# Editing a minibinder against a Macrococcus NlpC/P60 protein

Target, an NlpC/P60 domain-containing protein from Macrococcus: MKKLLLAAVTSALVFTSVPTHDADAATKKTTTYKYKKNKKHKKYNSYNVASVARSIAANRVYVYGANNRYAVDCSAFAQQVMRAMGKSIPRTTYAQMAAGKRVYNPRPGDLVYFNGGSHVGVYIGNGRMVDALNPRAGVGERSIKYFYGTVTGYYRF

Starting binder, 63 residues: ESEMDEYYRYMKQKYEKAKKERKRLRKSGASKKFKKNFEKVFERFKKYFEKVKAKYEEYKREQ

The binder's first helix runs past the target's Y64, S118 and R136. Its second covers the helical patch around target Y94 and A98, and the loop holding target N115 and G116. All structures here are computed, so every binding outcome is a prediction rather than a measurement.

Each round edits the parent, the best design so far. Residues belong to the binder unless marked as the target's.

## Round 1: V41I

Q: V41, in the second helix, rests against target Y94 and M97. Does V41I make this a better binder?

A: No, it is predicted to be far worse, and no reliable pose emerges. The site may lack room for isoleucine's extra carbon.

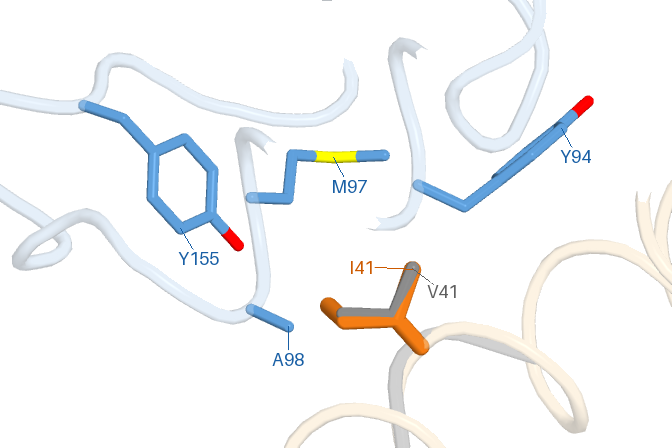
V41I on the parent's pose near target Y94 and M97, with the old side chain gray, the new orange and target residues blue. Dashes in these pictures mark polar contacts in a single prediction; the text follows the consensus of the predictions, so the two can differ.

## Round 2: Y48N

Q: Y48 hydrogen-bonds to target N115 and lies against target N115 and G116. How does Y48N compare with the parent in affinity?

A: It is predicted to fall short. Asparagine bonds to the backbone of target N115 but loses target G116, suggesting that the larger ring covers this loop better.

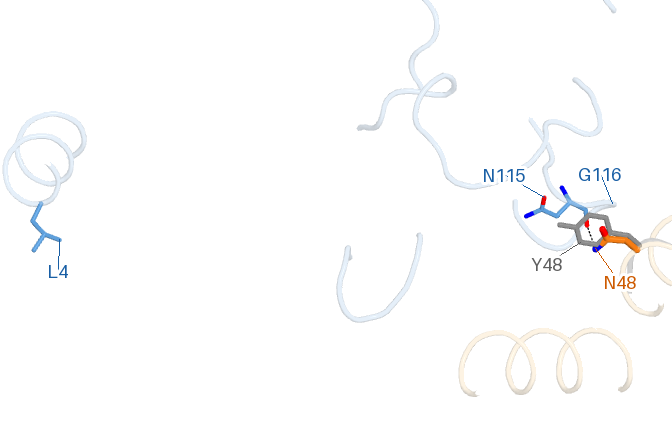
Y48N beside target N115 and G116.

## Round 3: E3I+M4F+F45L

Q: E3 grazes target R136, M4 touches target L5, and F45 covers target Y94, G116 and S118. If built, would E3I+M4F+F45L beat the parent?

A: Probably not; they are predicted to be about even, so the parent stays. I3 meets target L5 and V9, while F4 and L45 make only glancing contacts. Gains and losses may cancel.

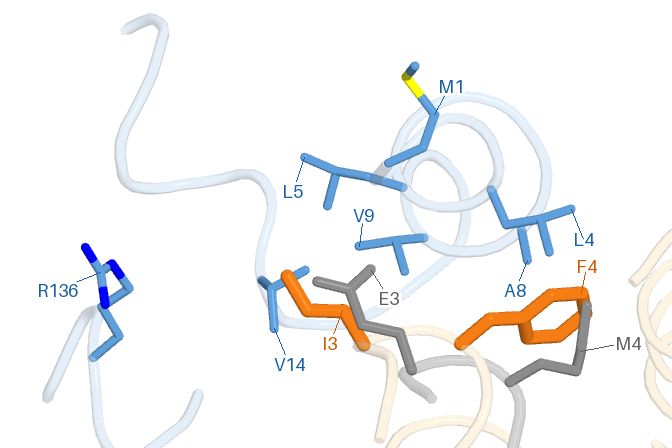
E3I and M4F near target L5, V9 and R136.

## Round 4: F34W+V41F+R44L

Q: F34 covers target A95, A98 and A99, V41 meets target Y94 and M97, and R44 reaches target T152 and Y155. Does F34W+V41F+R44L improve binding?

A: No, predicted binding is far worse, with no dependable pose. Two enlarged side chains may crowd the target helix, though no edit is tested alone.

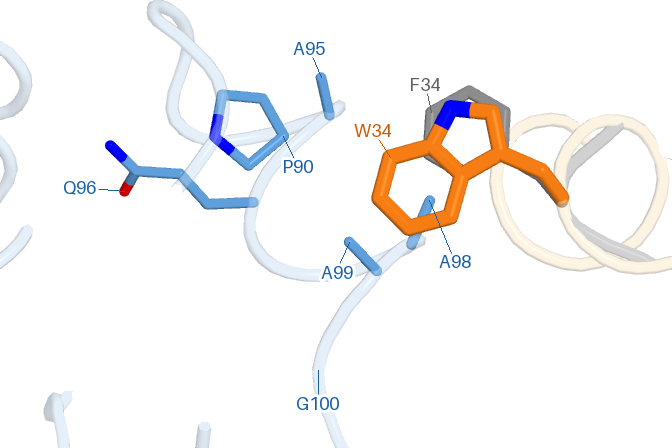
F34W on the parent's pose near target A95, A98 and A99.

## Round 5: M4Q+Y10F+F45W

Q: M4 touches target L5, Y10 meets target Y64 and bonds to target S118's backbone, and F45 covers target Y94, G116 and S118. How does M4Q+Y10F+F45W compare?

A: Its predicted affinity is lower. Q4 meets target V9 and W45 bonds to target G116's backbone, but F10 lacks the hydroxyl for its old bond. K14 and E21 also lose hydrogen bonds as the binder shifts, which may outweigh the gains.

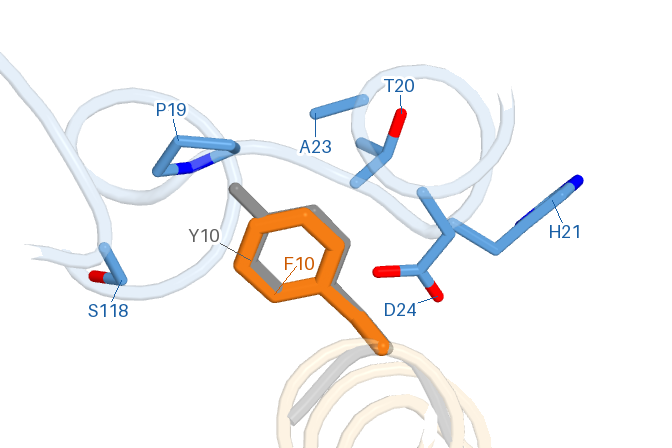
Y10F near target T20 and S118.

## Round 6: Y7I+K14Y+Y48Q

Q: Y7 brushes target L5 and N115, K14 meets target Y64 and bonds to target S118's backbone, and Y48 holds target N115. Would Y7I+K14Y+Y48Q beat the parent?

A: Probably not; it is predicted to fall far short and finds no settled pose. Losing the lysine's amine and two existing rings may remove too much support.

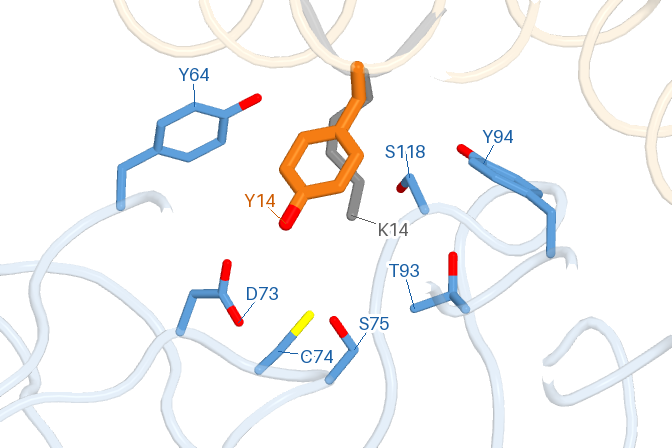
K14Y on the parent's pose near target Y64, T93 and S118.

## Round 7: R44Q

Q: R44 touches target T152 and hydrogen-bonds to target Y155, but sits near the similarly charged target R102. Does R44Q make a better binder?

A: No, a worse one is predicted. Glutamine only skims target M97, G116 and T152. Removing the repulsion apparently does not repay the lost contacts.

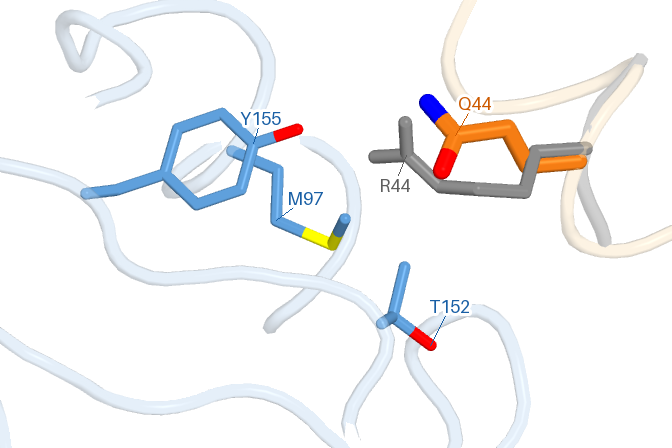
R44Q among target M97, T152 and Y155.

## Round 8: R44M

Q: The parent still has R44 against target T152 and Y155, near target R102. How does R44M compare in affinity?

A: It is predicted to outperform the parent and replaces it. M44 keeps the contact with target T152, and the shifted pose lets K14 bond to target T93 and the backbone of target G117. Methionine probably relieves the repulsion while preserving packing that glutamine loses.

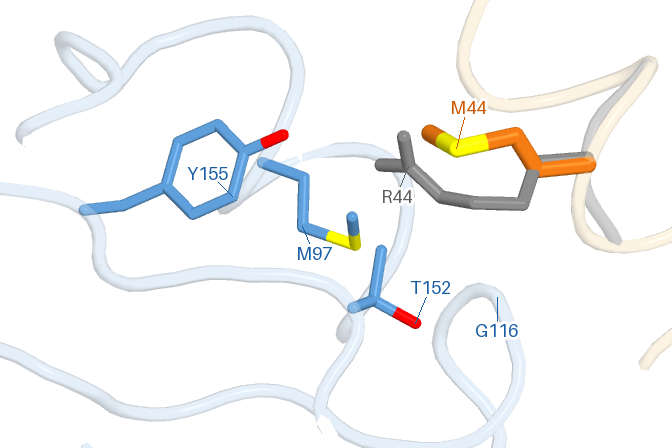
R44M among target M97, T152 and Y155.

## Round 9: M44E

Q: M44 now rests on target T152. If built, would M44E beat the new parent?

A: Probably not; predicted binding is far weaker. Glutamate makes no lasting target contact, despite having the opposite charge to target R102. Nonpolar packing seems more useful here than charge reversal.

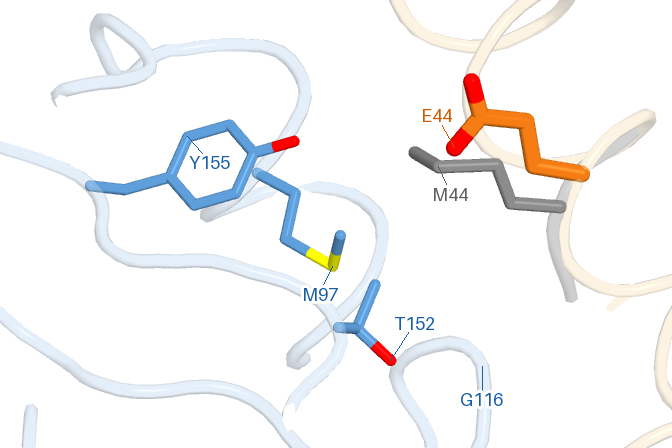
M44E near target M97 and T152.

## Round 10: E3K+Y7F+M11E

Q: In the first helix, E3 forms a salt bridge with target R136, while Y7 and M11 graze target S118. Does E3K+Y7F+M11E improve binding?

A: No, it is predicted to weaken it. F7 meets target L5 and V9, and E11 bonds to target S118, but K3 disengages. Losing the salt bridge and K14's bonds to target T93 and G117 may explain the decline.

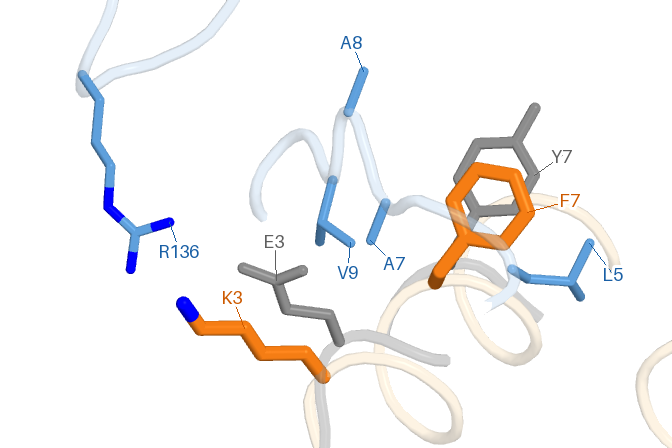
Y7F and E3K near target L5, V9 and R136.

## Round 11: E3K+M4F+M44E

Q: E3 pairs with target R136, M4 touches target L6, and M44 touches target T152. How does E3K+M4F+M44E compare with the parent?

A: It falls short in predicted affinity. F4 finds target V9, but neither K3 nor E44 holds a contact, which probably costs it. The contacts do not clearly explain why the drop is smaller than for M44E alone.

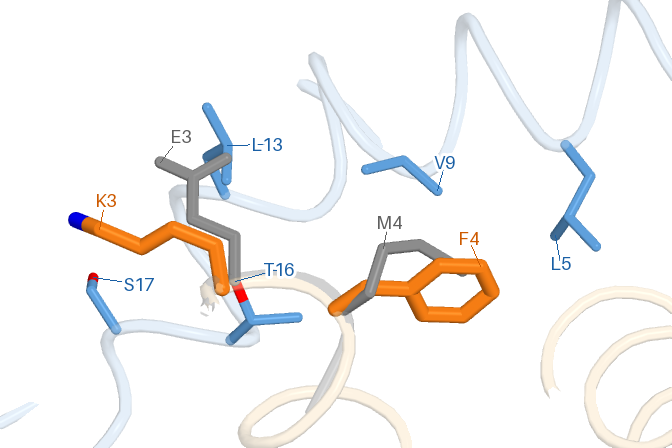
E3K and M4F near target L5 and V9.

## Round 12: K17N+F34Y+K55E

Q: K17 grazes target Y94, F34 covers target A98 and A99, and K55, late in the second helix, brushes target L5. Would K17N+F34Y+K55E beat the parent?

A: Most likely, yes; predicted binding improves, and all three edits carry forward. N17 and Y34 keep similar contacts, while E55 nestles against the target's N-terminus and bonds to the backbone of target K3, L4 and L5. A carboxylate suits the free NH groups at a helix's start, so E55 plausibly contributes, but its effect is not isolated.

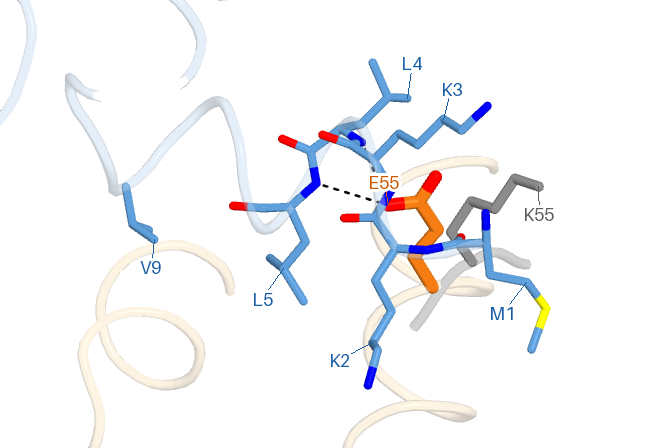
K55E beside target M1 through L5.

## Round 13: Y34F+F38W+E58S

Q: Y34 covers target A98 and A99, F38 meets target Y94 and A98, and E58 skims target M1. Does Y34F+F38W+E58S make a better binder?

A: No, a far worse one is predicted. Both rings add target A95, but S58 makes no steady contact and E3 loses its salt bridge. The bulkier tryptophan may push the binder out of position, though the edits cannot be separated.

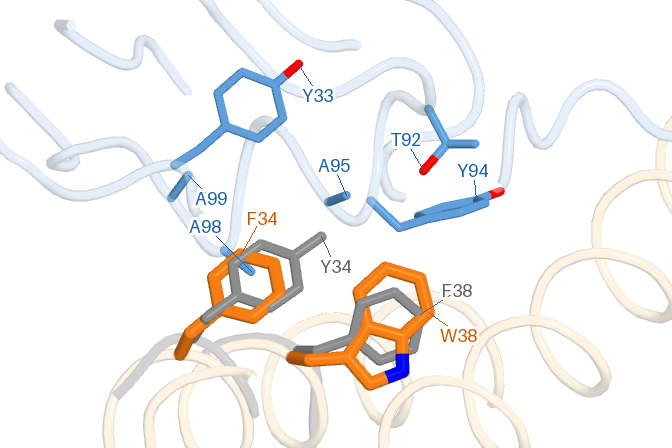
F38W and Y34F near target Y94, A95 and A98.

## Round 14: Y7F+F45P+E58Q

Q: Y7 contacts target L5, A8, V9 and Y64, F45 lies along target G116 to S118 with a backbone hydrogen bond, and E58 skims target M1. How does Y7F+F45P+E58Q compare?

A: Its predicted affinity is far lower. F7 loses target Y64, P45 touches only target Y94, and Q58 holds nothing. Proline removes the aromatic ring and probably distorts the second helix.

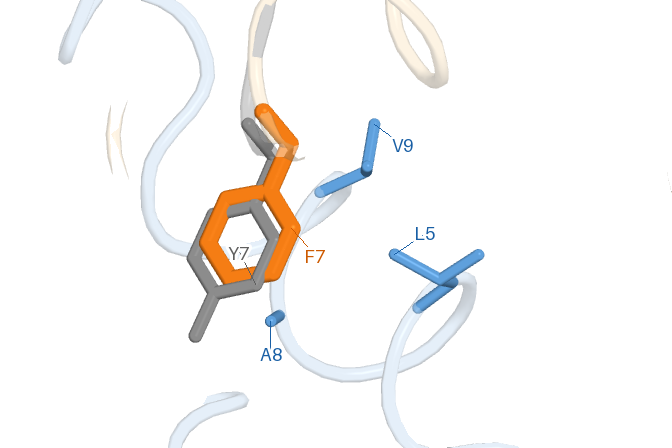
Y7F beside target L5, A8 and V9.

## Round 15: Y7K+Y48R+E55Q

Q: Y7 lies on the target's N-terminal helix, E55 bonds to that helix's start, and Y48 meets target L4, N115 and S118. Would Y7K+Y48R+E55Q beat the parent?

A: Probably not; it is predicted to fall far behind. K7 and Q55 disengage, and R48 keeps only target N115. All three give up contacts with that largely nonpolar helix, a likely cause.

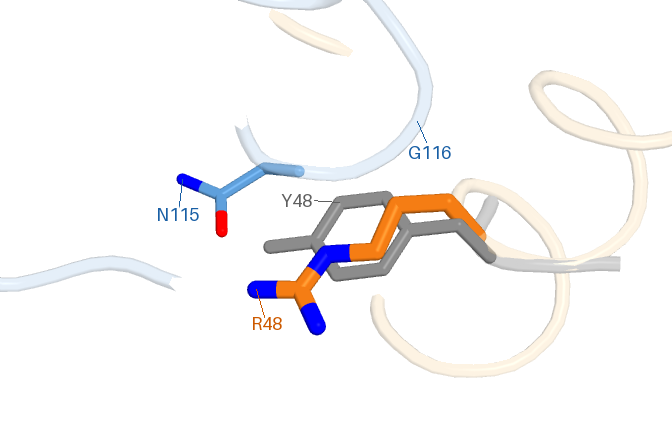
Y48R beside target N115 and G116.

## Round 16: A18K+F45I+Y48F

Q: A18 sits against target Y94, F45 follows target G116 to S118, and Y48 meets target L4, N115 and S118. Does A18K+F45I+Y48F improve binding?

A: No, predicted binding is far worse, without a trustworthy pose. Lysine may crowd target Y94, and isoleucine may fit the loop poorly, but neither idea is tested alone.

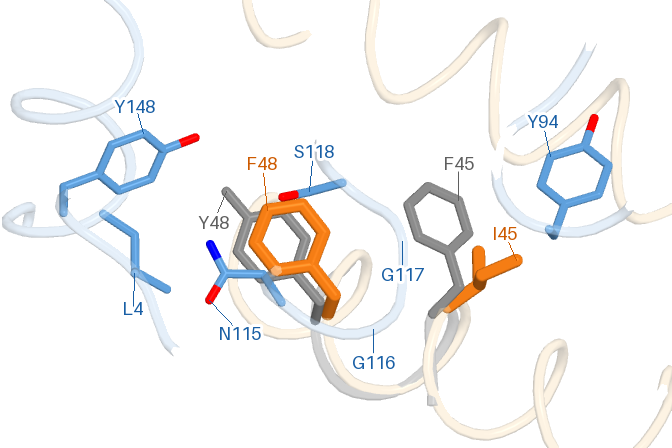
Y48F and F45I on the parent's pose near target Y94, N115 and G116.

## Round 17: M4Y+K14E+E55I

Q: M4 touches target L5 and L6, K14 bonds to target T93 and G117, and E55 bonds to the target's N-terminal backbone. How does M4Y+K14E+E55I compare?

A: It is predicted to bind less well. Y4 keeps target L6 and I55 touches target L5, while E14 merely brushes target T92 and Y94. Losing both sets of hydrogen bonds is a plausible reason.

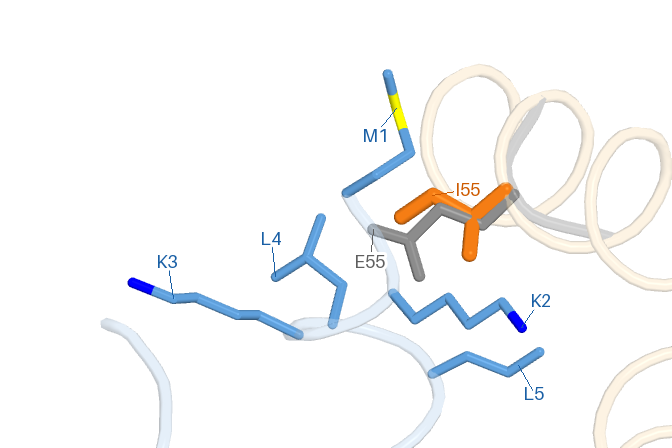
E55I beside target M1 through L5.

## Round 18: F38L+E58A+Y59I

Q: F38 meets target Y94 and A98, E58 skims target M1, and Y59 leans on target K2. If built, would F38L+E58A+Y59I beat the parent?

A: Probably not; it is predicted to be far weaker. L38 keeps both partners, but A58 holds none and I59 only grazes target L5. The smaller side chains may seat the binder differently, since its first helix also loses contacts with target L6 and V9.

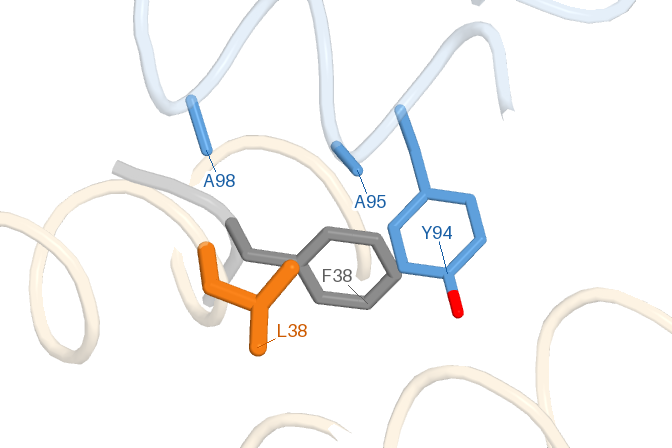
F38L beside target Y94, A95 and A98.

## Round 19: M11R

Q: M11, in the first helix, lightly touches target S118. Does M11R make a better binder?

A: No, a worse one is predicted. Arginine bonds to the backbone of target S118, but K14 loses its bond to target T93, and Y10 and F45 lose packing with target D73 and G116, respectively. The new contact seems to come at its neighbors' expense.

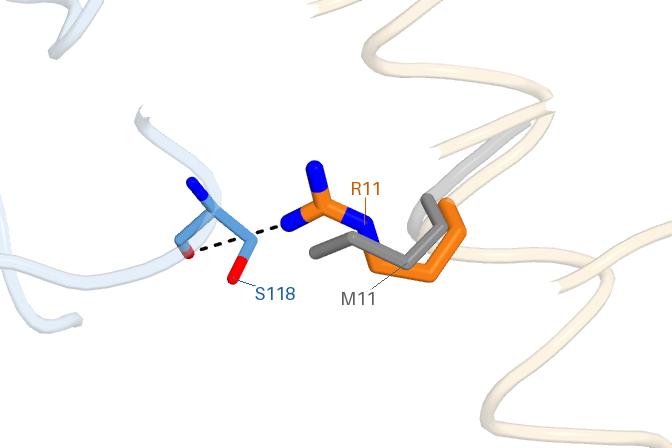
M11R beside target S118.

## The resulting design and the target's preferences

The best design comes from round 12. It carries K17N+F34Y+R44M+K55E and is predicted to bind far better than the start, with a confidently modeled interface.

Final binder: ESEMDEYYRYMKQKYENAKKERKRLRKSGASKKYKKNFEKVFEMFKKYFEKVKAEYEEYKREQ

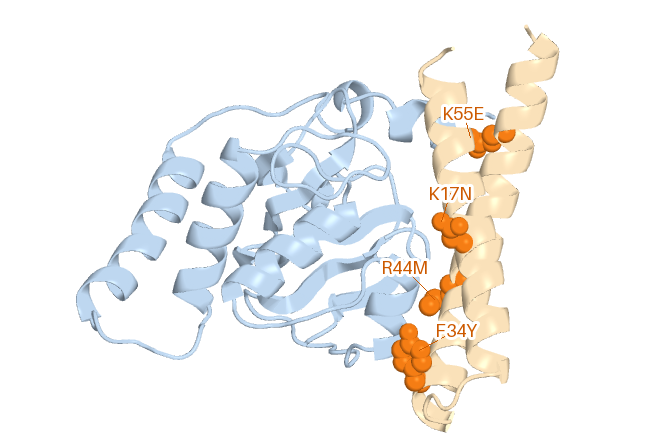
The final complex, with the target pale blue, the binder pale orange and the side chains changed from the start as orange spheres.

The predictions favor closely fitted packing on the target helix around Y94 and A98, using small A18, compact V41, and aromatic rings at 34 and 38. Aromatic F45 and Y48 suit the target's N115 to S118 stretch, although leucine at 45 is tolerated in one combination. At 44, flexible, nonpolar methionine does better against target T152 than arginine, glutamine or glutamate.

The favored design also places Y7 on the target's nonpolar N-terminal helix and pairs polar groups with specific partners: E3 with target R136, Y10 with target D73, K14 with target T93 and G117, and E55 with the target's N-terminal backbone. Support for these positions comes from modeled contacts and combined edits, so their individual worth is less certain.

The predictions argue against enlarging V41, replacing Y48 with a short polar residue, or putting arginine at 11. More tentatively, they disfavor resizing F38, placing proline at 45, and reversing the charge of E3 or K14.